Engineer: The target is a LuxR C-terminal-related transcriptional regulator from Pseudoalteromonas fenneropenaei: MKYRMVHRNVGNEEARMHSIRNRLSKRECDVFRFLLSGYSYQGIAERLFITKNTVKFHASNIYKKLNVLNRIELAAQYLPLINIDIQTIEESKVK

The starting nanobody, numbered sequentially, is: QVQLQESGGGLVQPGGSLRLSCAASGTDIDLFILGWYRQAPGKERELVASINLIGRTKYAESVEGRFTISRDNVKNTLYLQMNSLKPEDTAMYYCRDLIFGSWGQGTQVTVSS

Structure prediction before any mutation:
């Protein structure tokens, strides 16, 4: 598996991810990672030991804070900023 | 958010083994997509191993079969087991949260006869 991925203005992209980290709460950062990894809300709830409704609440706050409409737009905007291939398959617990 | 500290580097002969540790504090490491990078003198940093949120691992071609990334959720520690070490593995090694992480001080691995 190769991880020598695309370099795109690496300094700018790291700064943008740092800015996002600072705008999200600790729990929202946790949910953000799972959303980018393709987990269902139920899968996220199980991993974080919270309810599905709480996951929806955090996701809604993430979308509002980051000015995106949904997880598709979130992924489209933020996956390219990450300097690795994180399309590791969401498995087992997601379903 | 997560604070990561590398350790376990050292001087080792070709063919030898070494285990690097990355102690985490502040939160549970299984909530992160984590990886080990290395940087040899005069070269760019490269990702050598990663472990995702469900525990699936990926490796750079140059280390596959020789290195193993793992985590211990009880000790809240990420590991890199390095076997069959070669001089070209000589580098500063870093662990990092692959989404939001910054760079730490790293731990030096030197492989020489």
């Amino acid at each position: 598996m190769k991880y020598r991925m695309v370099h795109r203005n690496v300094g700018n992209e790291e700064a943008r991810m740092h800015s996002i980290r600072n705008r999200l709460s600790k729990r929202e950062c946790d949910v953000f990672r799972f959303l980018l990894s393709g987990y269902s809300y139920q899968g996220i709830a199980e991993r974080l030991f919270i309810t599905k409704n709480t996951v929806k609440f955090h996701a809604s706050n993430i979308y509002k804070k980051l000015n995106v409409l949904n997880r598709i737009e979130l992924a489209a905007q933020y996956l390219p900023l990450i300097n690795i291939d994180i399309q590791t398959i969401e498995e087992s617990k997601v379903k | 958010q997560v604070q990561l500290q590398e350790s376990g580097g050292g001087l080792v002969q070709p063919g030898g083994s070494l285990r690097l540790s990355c102690a985490a504090s502040g939160t549970d490491i299984d909530l992160f997509i984590l990886g080990w990078y290395r940087q040899a003198p005069g070269k760019e940093r490269e990702l050598v191993a990663s472990i995702n949120l469900i525990g699936r691992t990926k490796y750079a071609e140059s280390v596959e079969g020789r290195f193993t990334i793992s985590r211990d959720n009880v000790k809240n520690t990420l590991y890199l087991q390095m076997n069959s070490l070669k001089p070209e593995d000589t580098a500063m090694y870093y662990c990092r949260d692959l989404i939001f992480g910054s760079w730490g001080q790293g731990t030096q691995v030197t492989v020489s006869s």

Analyst: All structures and outcomes here are computed, not measured.

Engineer: What happens with binder replacements L34M, N52T and I54D? L34 has no steady contact, while in CDR2, N52 rests on target T88 and I54 on target Y39.

Analyst: Predicted affinity is essentially unchanged, so the starting design remains the current lead. M34 makes no steady contact, T52 grazes target I89, and D54's backbone hydrogen-bonds to Y39. That bond may only offset lost packing.

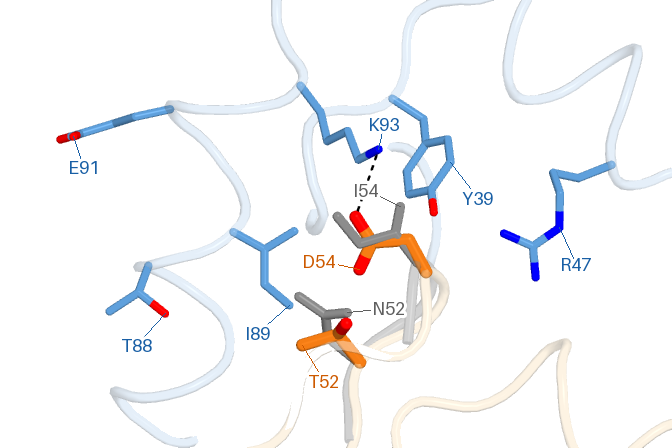
I54D and N52T near target Y39, T88 and I89, with old side chains gray, new ones orange and target residues blue. Here and below, any dashes link polar atoms that lie close in one sampled model; only those that persist from model to model count as bonds in the text.

Engineer: And L53A, Y59I and F100V? L53 lies against target R33, F34 and Y39, and Y59 brushes the target's N-terminus. CDR3's F100 nestles among target M17, I20, R21, C29, F32 and R33.

Analyst: Predicted affinity decreases sharply, and no reliable binding arrangement emerges. Shrinking two well-packed hydrophobic side chains probably leaves gaps.

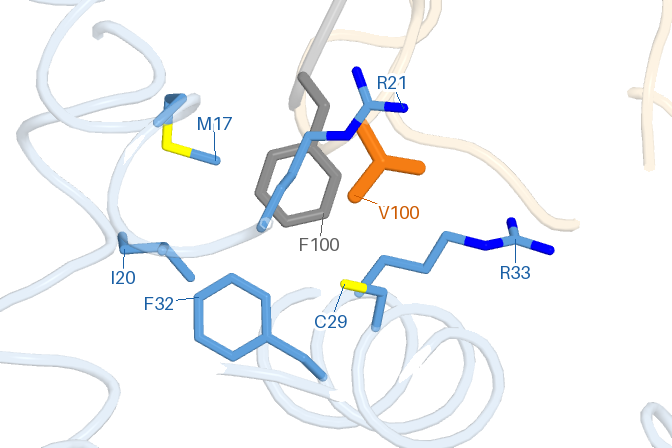
F100V with target M17, I20, R21 and F32.

Engineer: Suppose those same packing residues become L53N and F100Y?

Analyst: That is predicted to be harmful, and the placement is again uncertain. Both add polar groups, which may be costly to bury.

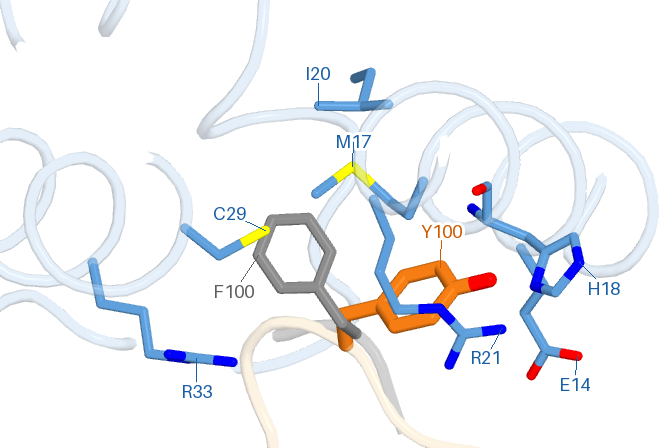
F100Y, overlaid on the earlier pose, with target M17, I20 and C29.

Engineer: What about L34I, I54D and R96T? L34 lacks a steady partner, I54 touches target Y39, and CDR3's R96 forms a salt bridge with target E14.

Analyst: This mutant is expected to enhance affinity greatly and becomes the current lead. D54 hydrogen-bonds to target Y39, T88 and the I89 backbone. I34 and T96 make no steady contact, but binder R45 takes over the E14 bridge and N52 bonds to target D85's backbone. The new polar network plausibly helps, though I54D appeared earlier without a gain, so the credit belongs to the combination.

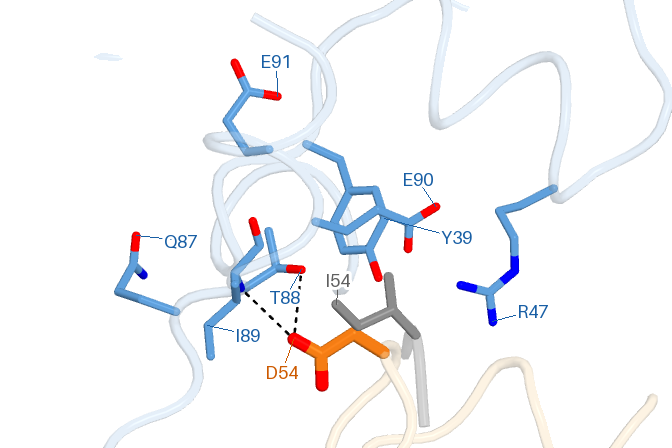
I54D with target Y39, T88 and I89.

Engineer: On that lead, how do N52L and L53W fare? N52 holds target D85's backbone, and L53 covers target R33, F34 and Y39.

Analyst: They are predicted to be very harmful, leaving no dependable pose. Leucine cannot make asparagine's side-chain hydrogen bond, and tryptophan may be too bulky here.

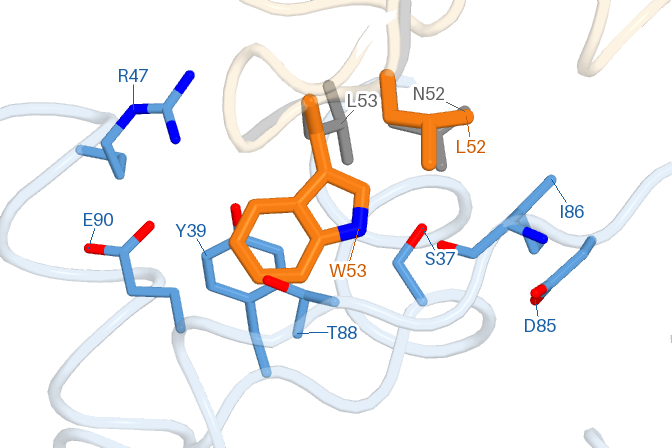
N52L and L53W, overlaid on the earlier pose, with target Y39, R47 and D85.

Engineer: In CDR3, D97 pairs with target R33 and G101 has no steady contact. What do D97W and G101W do?

Analyst: Predicted affinity drops steeply, and the binder cannot be placed with confidence. D97W removes the charge that complements R33, and two large rings could crowd the loop.

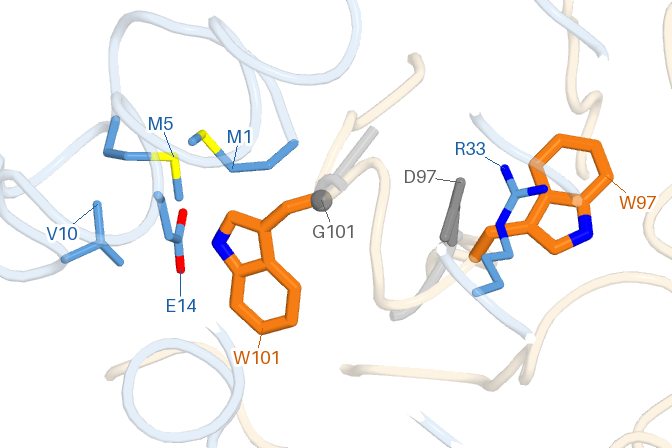
D97W and G101W, overlaid on the earlier pose, with target E14 and R33.

Engineer: How about L31Y and N52F? CDR1's L31 sits against target F34 and L48, and N52 bonds to target D85.

Analyst: Expect reduced affinity. Y31 keeps its packing and adds hydrogen bonds with target R33 and R47, while F52 leans on target I84 and I86. But the D85 bond goes, as do binder D54's bonds to Y39 and I89. That disruption probably outweighs the additions.

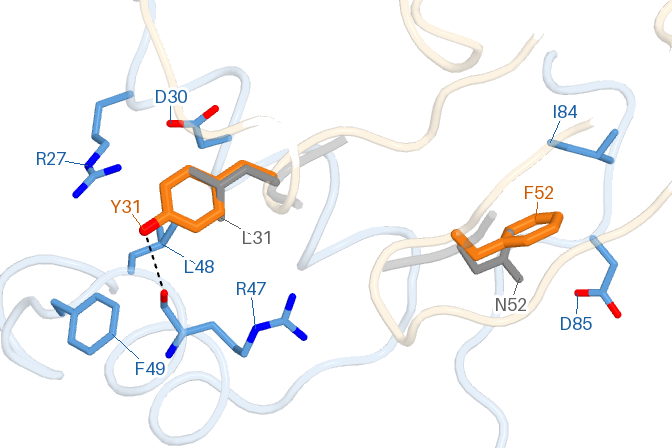
L31Y and N52F with target R47, L48, I84 and D85.

Engineer: What follows from D54H and F100L? D54 links target Y39, T88 and I89, while F100 contacts target M17, R21, C29, F32 and R33.

Analyst: A large decrease in predicted affinity. H54 engages only Y39, and L100 reaches target I20 but gives up M17 and R33. Either the broken links or the loss of the broad ring could be responsible.

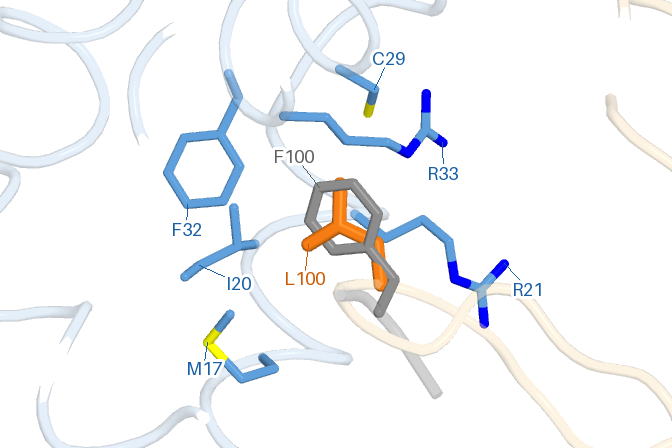
F100L with target M17, I20, F32 and R33.

Engineer: And F100V with S102I? F100 occupies that same patch, and S102 has no steady partner.

Analyst: The pair is expected to reduce affinity severely, with no trustworthy pose. Valine likely underfills the patch, although S102I's share is unknown.

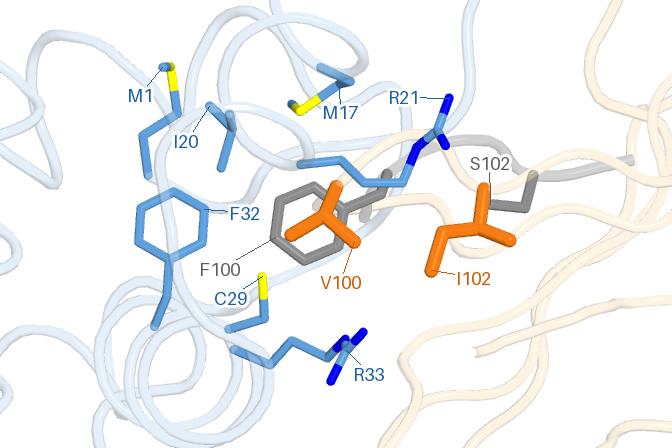
F100V and S102I with target M17, R21 and F32.

Engineer: Take D28N, N52D and L98I. CDR1's D28 has no steady contact, N52 bonds to target D85, and CDR3's L98 rests on target I84.

Analyst: Predicted affinity decreases. The binder shifts, N28 and D52 have no steady partners, I98 only skims target I82 and I84, and binder D54 loses its T88 bond. Aspartate at 52 cannot donate asparagine's hydrogen bond and may be repelled by D85.

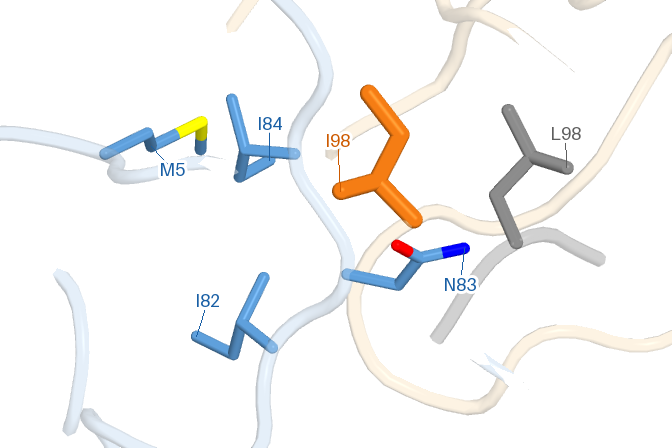
L98I with target I82 and I84.

Engineer: What about F32L and I33V in CDR1? F32 lies against target R33, and I33 against target I86.

Analyst: These are predicted to be helpful, and both carry forward into the current lead. L32 still contacts R33, V33 lightly touches I86 and its surroundings, and binder G101 gains a backbone bond to target H18. Smaller side chains may let the loops settle better, but the contacts do not fully explain the gain.

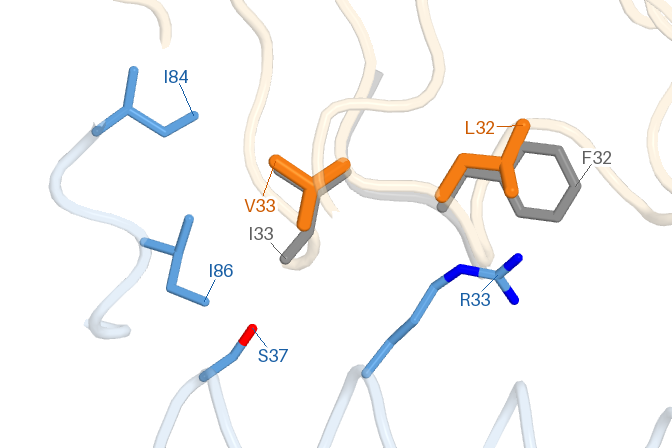
F32L and I33V with target R33, I84 and I86.

Engineer: Now G26Y, D30N and L53D? In CDR1, G26 grazes target K26 and D30's backbone bonds to target R47. L53 also bonds to R47, besides covering R33, F34 and Y39.

Analyst: Predicted affinity falls a long way. Y26's backbone bonds to K26, N30 keeps the R47 bond, and D53 adds a salt bridge to R47. However, the R33 packing at 53 disappears, along with binder N52's hold on target D85 and I86. The salt bridge may not repay the cost of putting charge against aromatic rings.

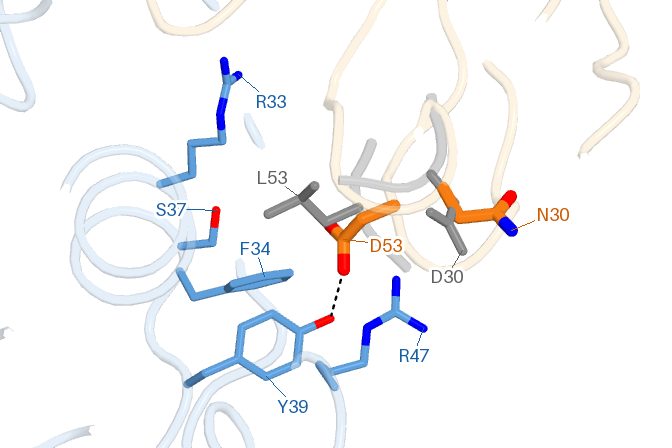
L53D and D30N with target F34, Y39 and R47.

Engineer: How do L31Y, L32A and R56V compare? L31 touches target F34 and L48, L32 touches target R33, and CDR2's R56 touches target I89.

Analyst: They are expected to reduce affinity. All keep those partners, and Y31 again bonds to target R33 and R47, yet binder N52 loses D85 and I86. Both Y31 mutants disturb CDR2, hinting that the larger ring nudges the neighboring loop.

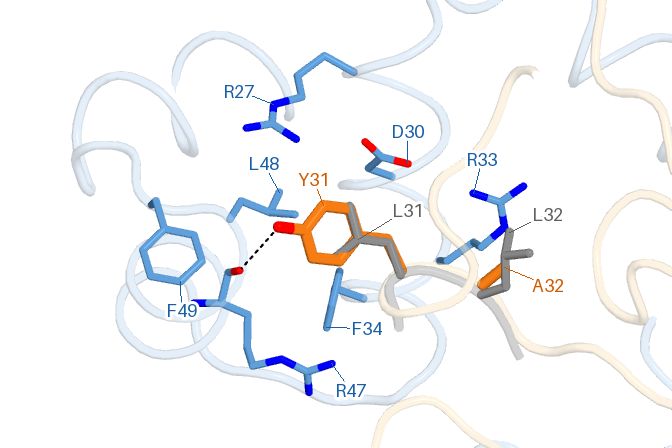
L31Y and L32A with target R33, F34, R47 and L48.

Engineer: And L53I with S102W? L53 has its usual packing and R47 bond, while S102 now hydrogen-bonds to target R21.

Analyst: This mutant is predicted to be harmful. I53 keeps the packing without the R47 bond, and W102 lies on target H18 and R21. The binder moves, losing G101's bond to H18 and D54's to I89. The added bulk apparently fails to replace those bonds.

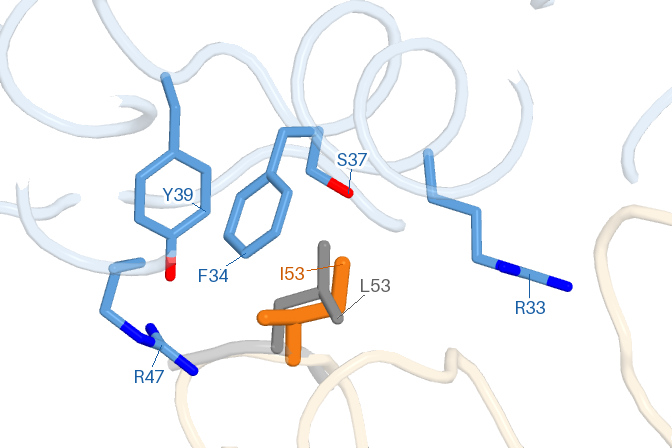
L53I with target R33, F34, Y39 and R47.

Engineer: What do L98I and G101P do? L98 contacts target I84, and G101's backbone bonds to target H18.

Analyst: They are predicted to be harmless but no improvement, so the current lead stays. In a shifted pose, I98 brushes target I82, P101 meets target E14, and binder F100 gains target I20. This packing may balance the hydrogen bonds lost at 52, 54 and 101.

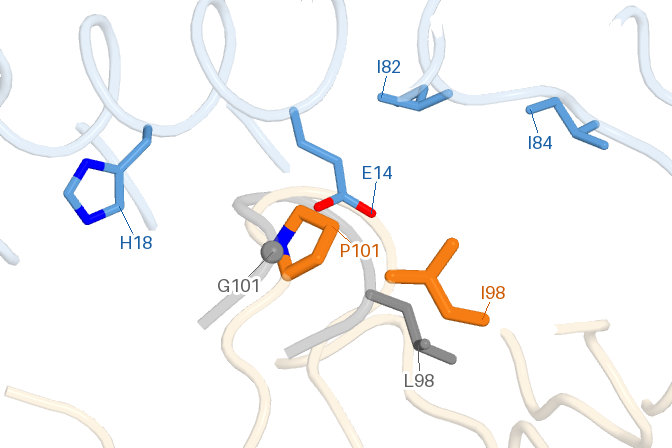
L98I and G101P with target E14, H18, I82 and I84.

Engineer: What about I29V, D30S and N52D? I29 has no steady contact, D30's backbone bonds to target R47, and N52 holds target D85 and I86.

Analyst: Affinity is predicted to decrease. V29 and D52 have no steady partners, and S30 scarcely reaches R47. The binder shifts, and its D54 loses the bonds to target T88 and I89. As before, an acid at 52 probably unsettles CDR2.

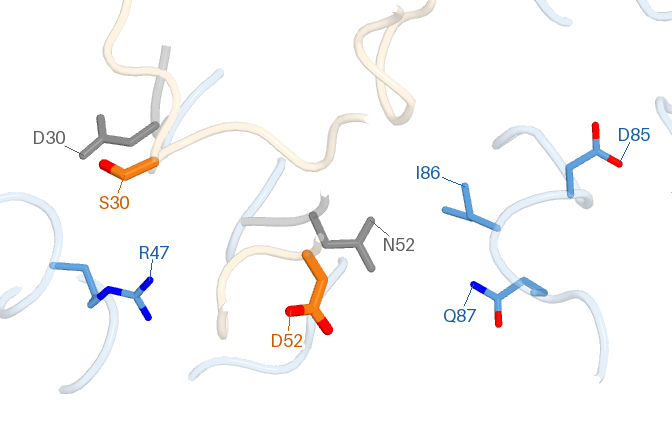
N52D and D30S with target R47, D85 and I86.

Engineer: Which design is best overall?

Analyst: The one carrying F32L, I33V, L34I, I54D and R96T. Its modelled interface is confident, and its predicted affinity is far above the starting design's.

Its sequence is: QVQLQESGGGLVQPGGSLRLSCAASGTDIDLLVIGWYRQAPGKERELVASINLDGRTKYAESVEGRFTISRDNVKNTLYLQMNSLKPEDTAMYYCTDLIFGSWGQGTQVTVSS

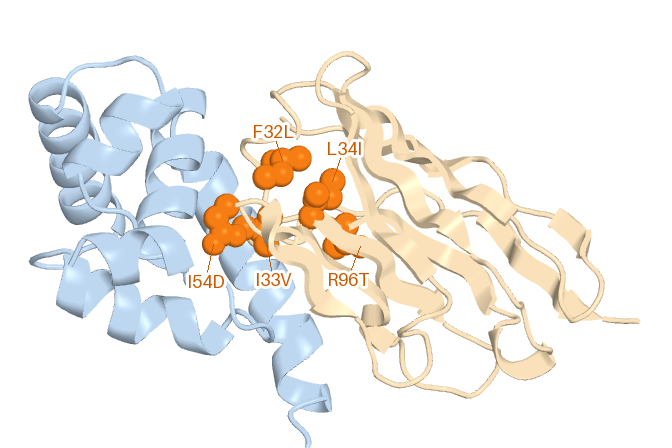
The final complex, with the target pale blue, the binder pale orange and changed side chains as orange spheres.

Engineer: What does this target want from a binder?

Analyst: The predictions favor hydrophobic packing on the target's helices, supported by polar contacts along its D85 to I89 stretch. Binder F100 supplies a nonpolar ring against target M17, R21, C29 and F32. L53 and L31 supply medium-sized hydrophobic chains around target F34, and I99 spans target F32, R33, I82 and I86. Modest side chains suit binder positions 32 and 33.

For polar contacts, they favor binder N52 as a donor to target D85's backbone and D54 beside target T88 and I89. Binder D97 and R45 provide opposite charges for target R33 and E14.

Since replacements came in groups, individual effects remain inferences. Still, the predictions argue against shrinking F100 or adding a hydroxyl to it, replacing L53, putting acid or hydrophobic bulk at 52, tyrosine at 31, and tryptophans in CDR3. New contacts often fail to help when they come at the expense of CDR2's existing hydrogen bonds.